Interviewer: What surface does this nanobody cover on its target, the probable cyclic pyranopterin monophosphate synthase MoaC from Pyrobaculum aerophilum?

The target sequence: MIVDISKKPDVFRYARASANADVKKCNTAVAAKAATVASRYLPFLHPLPLSATAWCKDGKFYVEGIAHWQTGVEMDVLFGVLVGLLGSGAVKIENLRVEIKQKQTTPPIIENVNTSEAPITREGDLVASAYGRMKVVNLDIVKNPVEKGHPIYAAQTAAALNAKRLCELLGGPCPSVQHFKIEIITSDSVEVRTFIKARDITPAPEALFSAGVALLTIWDMIKKYEKDENGQYPYTYISELHLD

The starting binder: EVQLVESGGGLVQPGGSLTLSCAASGFTFSSYDLAWYRQAPGKKRELVAYINEGGDIVYMKSVKGRFTISRDNAKNSVYLQMNSLRAEDTAVYYCAAQLSEDLIDYWGQGTLVTVSS

Predicted structure:
Amino acid sequence: MIVDISKKPDVFRYARASANADVKKCNTAVAAKAATVASRYLPFLHPLPLSATAWCKDGKFYVEGIAHWQTGVEMDVLFGVLVGLLGSGAVKIENLRVEIKQKQTTPPIIENVNTSEAPITREGDLVASAYGRMKVVNLDIVKNPVEKGHPIYAAQTAAALNAKRLCELLGGPCPSVQHFKIEIITSDSVEVRTFIKARDITPAPEALFSAGVALLTIWDMIKKYEKDENGQYPYTYISELHLD
Amino acid sequence: EVQLVESGGGLVQPGGSLTLSCAASGFTFSSYDLAWYRQAPGKKRELVAYINEGGDIVYMKSVKGRFTISRDNAKNSVYLQMNSLRAEDTAVYYCAAQLSEDLIDYWGQGTLVTVSS
Repeated sequence: MIVDISKKPDVFRYARASANADVKKCNTAVAAKAATVASRYLPFLHPLPLSATAWCKDGKFYVEGIAHWQTGVEMDVLFGVLVGLLGSGAVKIENLRVEIKQKQTTPPIIENVNTSEAPITREGDLVASAYGRMKVVNLDIVKNPVEKGHPIYAAQTAAALNAKRLCELLGGPCPSVQHFKIEIITSDSVEVRTFIKARDITPAPEALFSAGVALLTIWDMIKKYEKDENGQYPYTYISELHLD
Repeated sequence: EVQLVESGGGLVQPGGSLTLSCAASGFTFSSYDLAWYRQAPGKKRELVAYINEGGDIVYMKSVKGRFTISRDNAKNSVYLQMNSLRAEDTAVYYCAAQLSEDLIDYWGQGTLVTVSS
């Protein structure tokens, strides 16, 4: 279910997300664009007119966004960080989290710094596997249907669809997916493994992307239950996302 | 002018039962999600139970099977039936109202529940 927001007022919605990754050059343009179209990829997000900015500093990648709209923008900027890092060649991402989300009556100041893109190249094995882990407060909720649907089944579906769609965001040649497999385990955290076989071009970025999308889909479906009293996510984040 | 007023807190023995009530005014109650949160001394406020405007319910693992949330839109009220109470359930319990997936729009003042022998 896409939640009914028809009665909510338009206010300025702000969020900033970040992750740690060791990348040589930051693809901030891809990140900013991906944030603006996140609702096309994360199945329960509302479309909204997002302005987004991305930057790197001290081993961290950041995306912030603002919309004058009826819903928050934290999932959109998280998606922007994920895609921006994949577009920067990251193979290991840590601590993908919401740093802050806010409602405001006046527009926040955003310093727009979008640096150059690197060309996207694809070398590597035609079989790829990725692992991701997400910390949550309410792990038991992930195991059962919620108002939006079943978090695990929705995540499996979203990941499978998105395994074929990363190149829409990154550009360049697309792997032809020959096989996709996903496993989601709820231990003391939400853990995901993806496995992809592709023709001609390595699907390593797609293995990471589909794992990240699975976790972000679950997060979006349970986010009502994960917020603290200030509407923040101090204990909900993707702690690891890497190739095997 | 929005008010959420909790009632029904008190002292109860382990294994006992208690019903919390929250009376709402100043907003269109039927359009809001309702929730109970609790805060034990020295701890952060945590979700206990959540009920959306359509009646879909979510419980925290620690209370599932012992607590029951319900809403009565005709009386603008949300309830928490607490059974099989334990010492670790001792907290201030807060009623909360939320219009959608955004921030909590309204909080009650809280009602103290103490579980001890």

Designer: It covers a lysine-rich patch of helices, strands and loops, including target K8, K103, K224 and K227, with acidic E147 and the less polar I141 and Y225. Numbering runs sequentially along each chain, not by an antibody scheme. All structures and binding outcomes here are computed, not measured.

Interviewer: The first candidate carries binder edits D33N, V58L and L99F. Does it attach better than the start, our baseline?

Designer: No, it is predicted to attach far less well. In the baseline, D33 in CDR1 forms a salt bridge with target K224, V58 in CDR2 rests against target I141 and Y225, and L99 in CDR3 meets target K8. The candidate has no reliable pose, and the edits' effects cannot be separated.

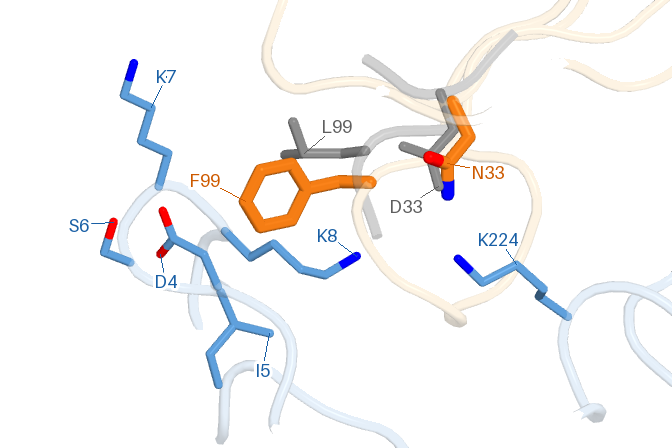
Binder edits L99F and D33N, with old side chains gray, new ones orange, and target residues including K7, K8 and K224 blue. Only one of the repeated predictions is pictured each time, with dashes for its possible hydrogen bonds; the text counts only contacts that most of the models share.

Interviewer: Would Y50F, V58L and L99F impair recognition of the target?

Designer: Yes, predicted recognition is greatly impaired. Binder Y50 in CDR2 lies against target K224 and Y225. Phenylalanine keeps the ring and drops the hydroxyl, but the modelled complex is too uncertain to show whether that matters.

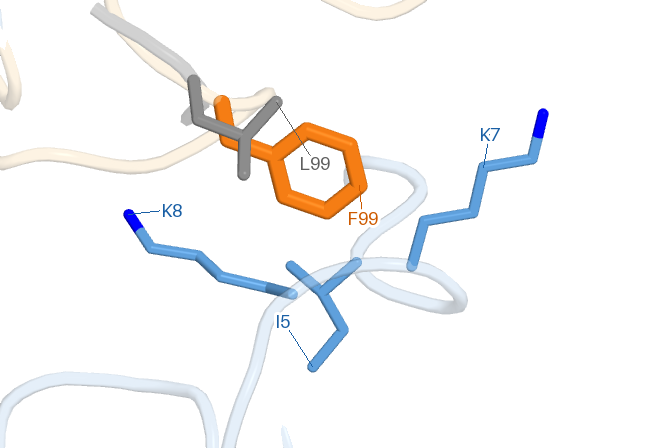
Binder edit L99F with target I5, K7 and K8.

Interviewer: Could D33S, with V58L and L99F, boost affinity?

Designer: No, predicted binding falls sharply. Serine is shorter than aspartate and lacks the charge that pairs with target K224. No dependable placement emerges, so its contacts are unknown.

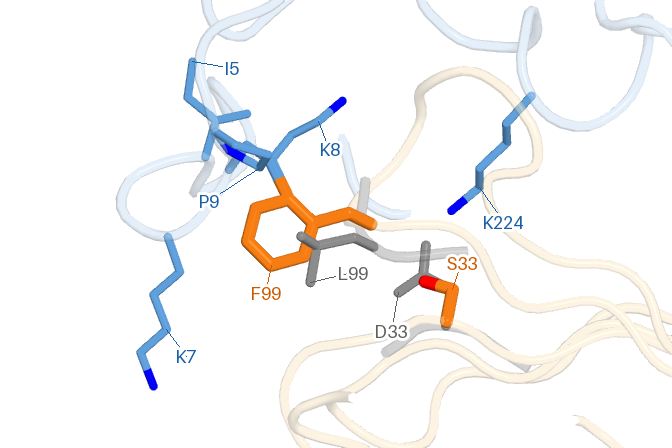
Binder edits L99F and D33S with target K7, K8 and K224.

Interviewer: After S31K, V58L and L99F, does the binder attach better?

Designer: No, modelled attachment is much poorer, again without a trustworthy pose. Binder S31 in CDR1 hydrogen-bonds to target K7, and lysine could bring two positive charges together there.

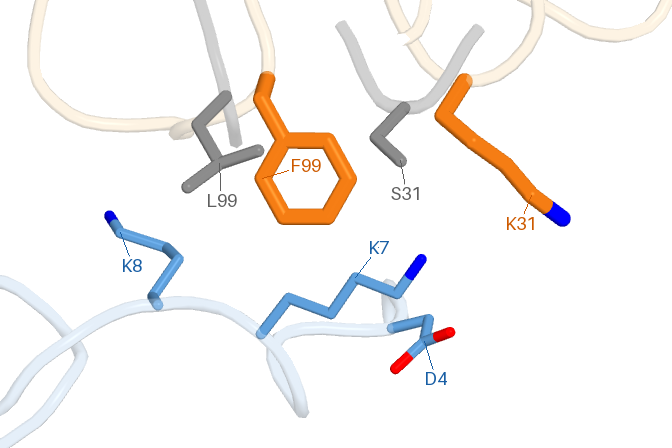
Binder edits L99F and S31K with target D4, K7 and K8.

Interviewer: Suppose I say V58L, L99F and E101Q would impair recognition. True?

Designer: True, severely, in the prediction. Binder E101 in CDR3 forms salt bridges with target K148 and K223, which neutral glutamine cannot make. But every candidate so far shares V58L and L99F and lacks a reliable pose, so either or both of those larger side chains may be responsible.

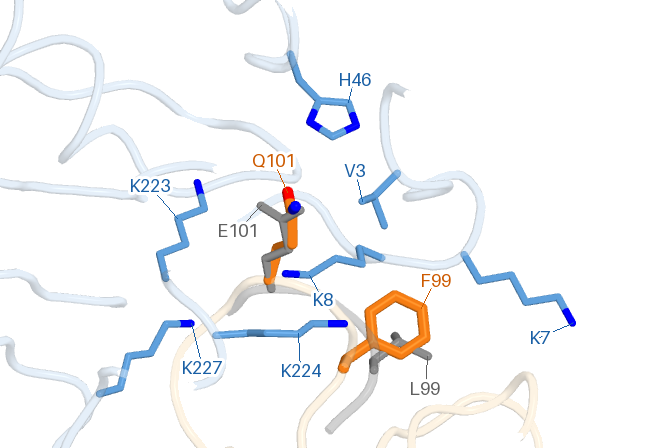
Binder edits E101Q and L99F with target V3, K8, K223 and K227.

Interviewer: Could D56N alone boost binding?

Designer: Yes, predicted binding rises slightly, and this becomes the baseline. Binder D56 in CDR2 only grazes target E147, whereas asparagine settles against it, plausibly because it keeps a similar shape without the repelling charge. Elsewhere, binder S100 gains a hydrogen bond to target K224.

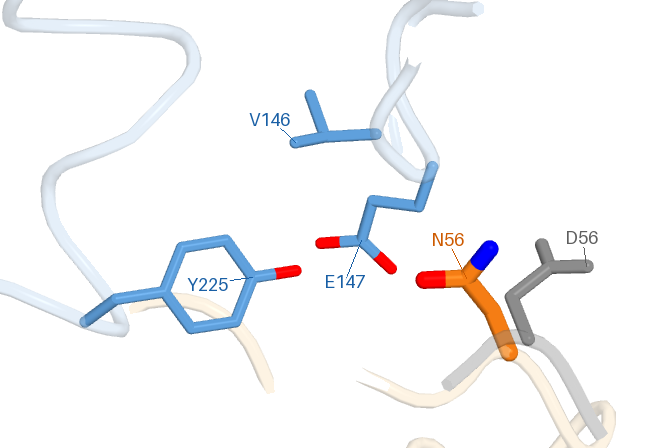
Binder edit D56N with target V146, E147 and Y225.

Interviewer: Does adding Q98Y make the binder attach better?

Designer: No, it is expected to attach far less well. Binder Q98 in CDR3 just brushes target K227. A bulky ring may not fit there, though without a credible pose that remains a guess.

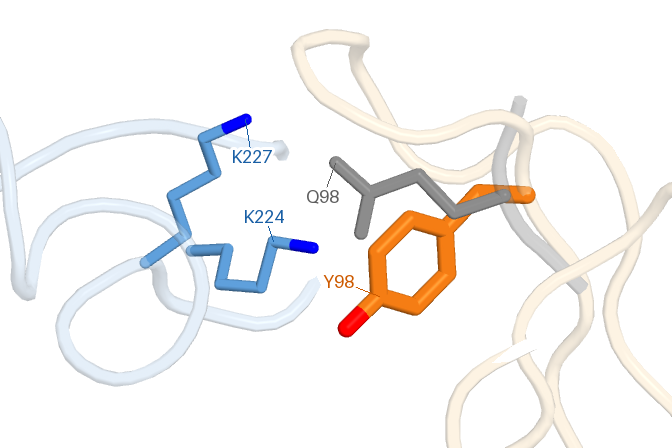
Binder edit Q98Y with target K224 and K227.

Interviewer: Is it true that D102I would impair recognition?

Designer: Yes, computed recognition suffers badly, and the binder's placement becomes uncertain. Its D102, in CDR3, forms salt bridges with target K8, R13 and K103. Hydrophobic isoleucine presumably leaves that positive cluster without a partner.

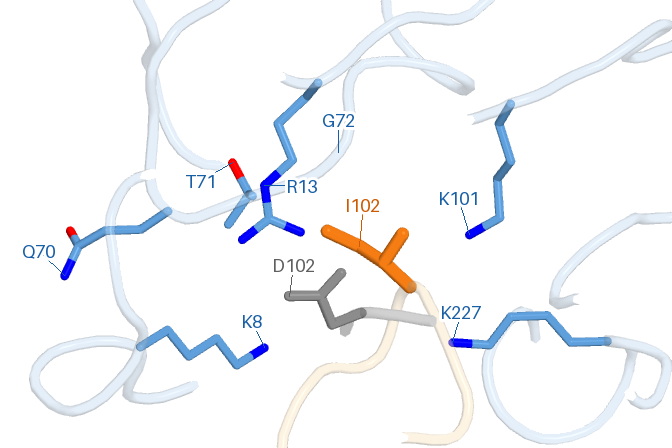
Binder edit D102I with target K8, R13, K101 and K227.

Interviewer: Could Q98E and S100G together boost affinity?

Designer: Yes, the predicted boost is large, and both join D56N in the baseline. Binder E98 turns a glancing contact with target K227 into a salt bridge. G100 gives up serine's side-chain hydrogen bond to target K224 but bonds to it through the backbone. Charge pairing and glycine's flexibility may both help, though neither edit is isolated.

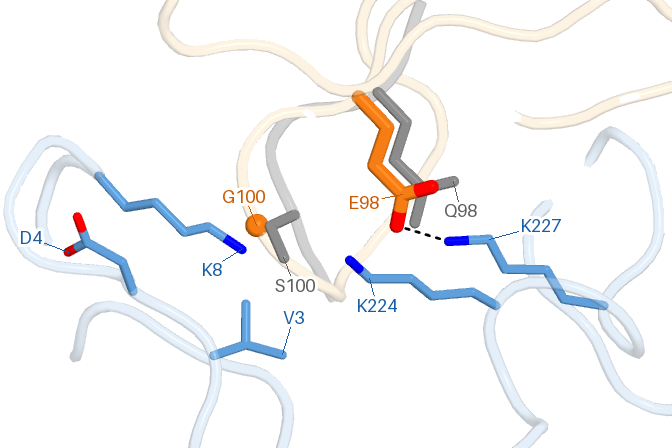
Binder edits S100G and Q98E with target K8, K224 and K227.

Interviewer: After G100D, does the binder attach better than before?

Designer: No, it attaches less well in the model. Aspartate touches target V3 and forms a salt bridge with target K224, replacing glycine's backbone bond, but it also approaches the target's acidic E147. Binder L99 loses its backbone hydrogen bond to target K8. Those costs may outweigh the new charge pair.

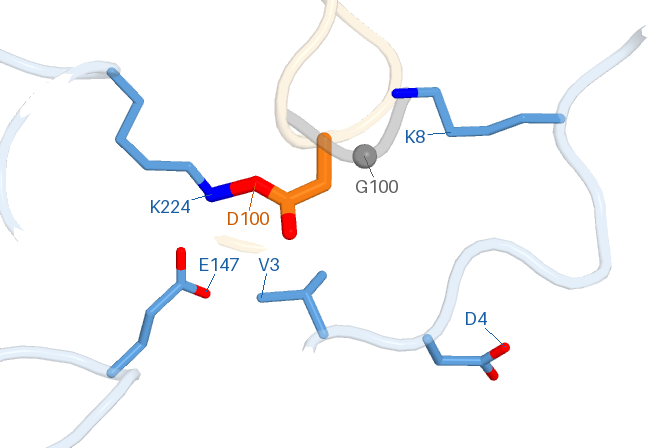
Binder edit G100D with target V3, K8, E147 and K224.

Interviewer: D102Q would impair recognition. True?

Designer: True, predicted recognition weakens. In this baseline, binder D102 pairs with target K8, R13, K101 and K103. Glutamine keeps the backbone hydrogen bonds and reaches target T71 and G72, but loses the salt bridges. Taken with isoleucine, this suggests the position needs charge, and polarity alone falls short.

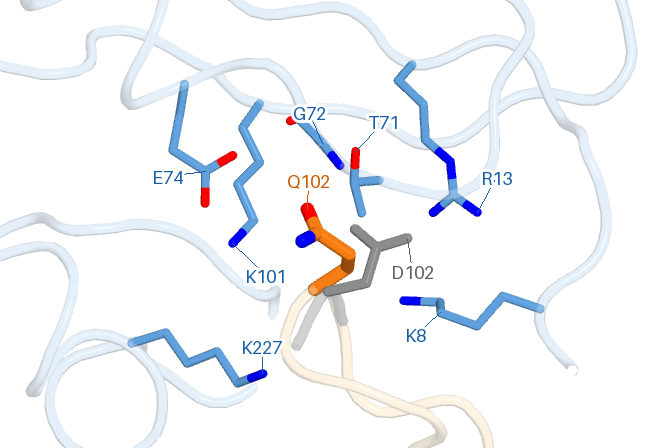
Binder edit D102Q with target R13, T71, G72 and K101.

Interviewer: Might L103F strengthen binding?

Designer: Yes, binding is predicted to strengthen, so the baseline takes this edit. Binder L103 in CDR3 lies against target K101, K103 and G231, and phenylalanine extends that contact to target Q102 and N230. The broader ring seems to compensate for binder D102 losing its salt bridge to target K103 and its backbone bond to target K227.

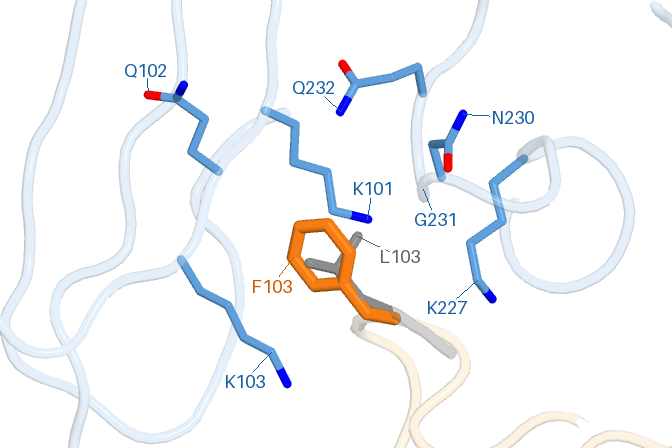
Binder edit L103F with target K101, Q102, K103, N230 and G231.

Interviewer: With Y50W and L99W, is attachment better?

Designer: No, computed attachment is slightly poorer. Both tryptophans keep their predecessors' contacts, and W99 adds a hydrogen bond to the backbone of target D4. However, binder S31 loses its hydrogen bond to target K7, and binder K64 its salt bridge to target D140. The larger rings may shift the fit.

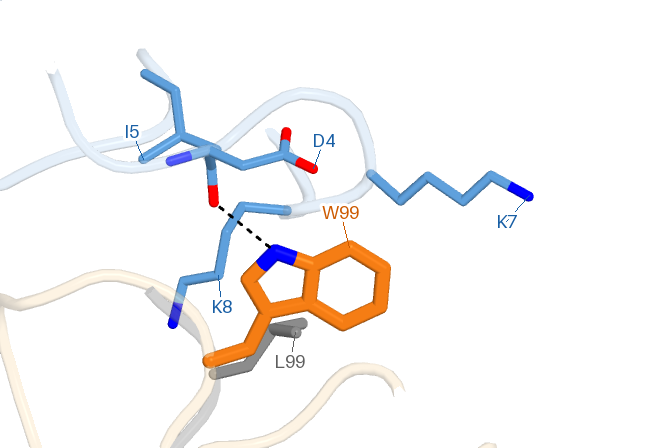
Binder edit L99W with target D4, I5, K7 and K8.

Interviewer: Would G100W impair recognition?

Designer: Yes, predicted recognition is far worse. Tryptophan presses against target V3, K7 and K8, while glycine's backbone bond to target K224 disappears, as does the bond from binder S31 to target K7. As with aspartate, a larger side chain may disturb the loop.

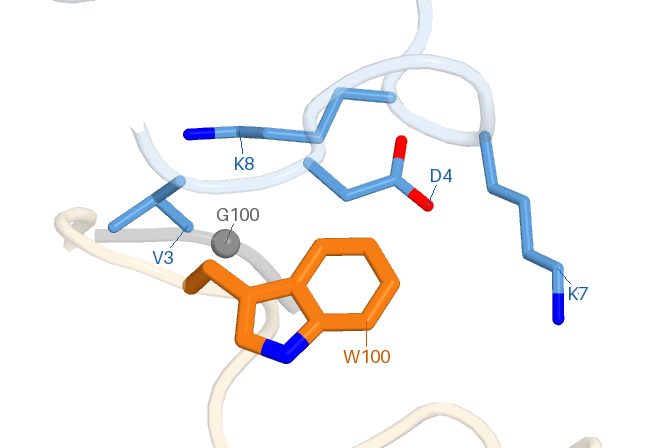
Binder edit G100W with target V3, D4, K7 and K8.

Interviewer: Which candidate ranks best overall?

Designer: The one carrying D56N, Q98E, S100G and L103F. It is predicted to bind far better than the start, with a confidently modelled interface.

Its sequence: EVQLVESGGGLVQPGGSLTLSCAASGFTFSSYDLAWYRQAPGKKRELVAYINEGGNIVYMKSVKGRFTISRDNAKNSVYLQMNSLRAEDTAVYYCAAELGEDFIDYWGQGTLVTVSS

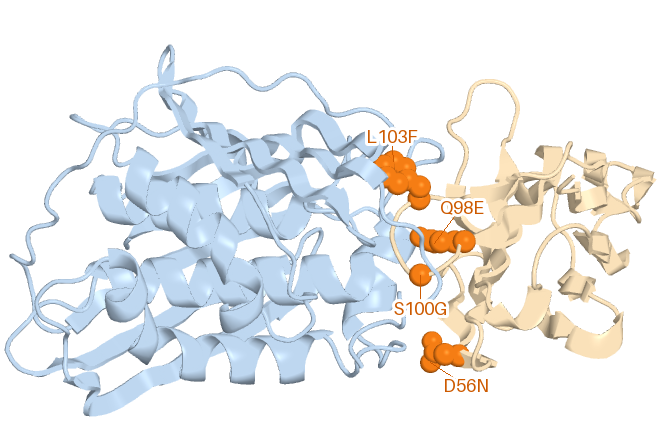
The whole final complex, with the target pale blue, the binder pale orange, and side chains that differ from the start as orange spheres.

Interviewer: What does this target want from a binder?

Designer: The predictions favor an acidic CDR3 facing the target's basic residues: binder E98 with K227, E101 with K148, D102 with R13, and D105 with K103. They also favor tiny glycine at binder position 100, an aromatic ring at 103, and a neutral amide at 56, beside target E147.

Around these, binder S31 hydrogen-bonds to target K7, binder D33 pairs with target K224, and binder L47, Y50 and V58 cover target Y225, although their individual contributions are not isolated.

The predictions argue against removing the charge at binder position 102, placing tyrosine at 98, putting aspartate or tryptophan at 100, and combining V58L with L99F. Even on this positive surface, an added acid appears to need a basic partner without an acidic neighbor.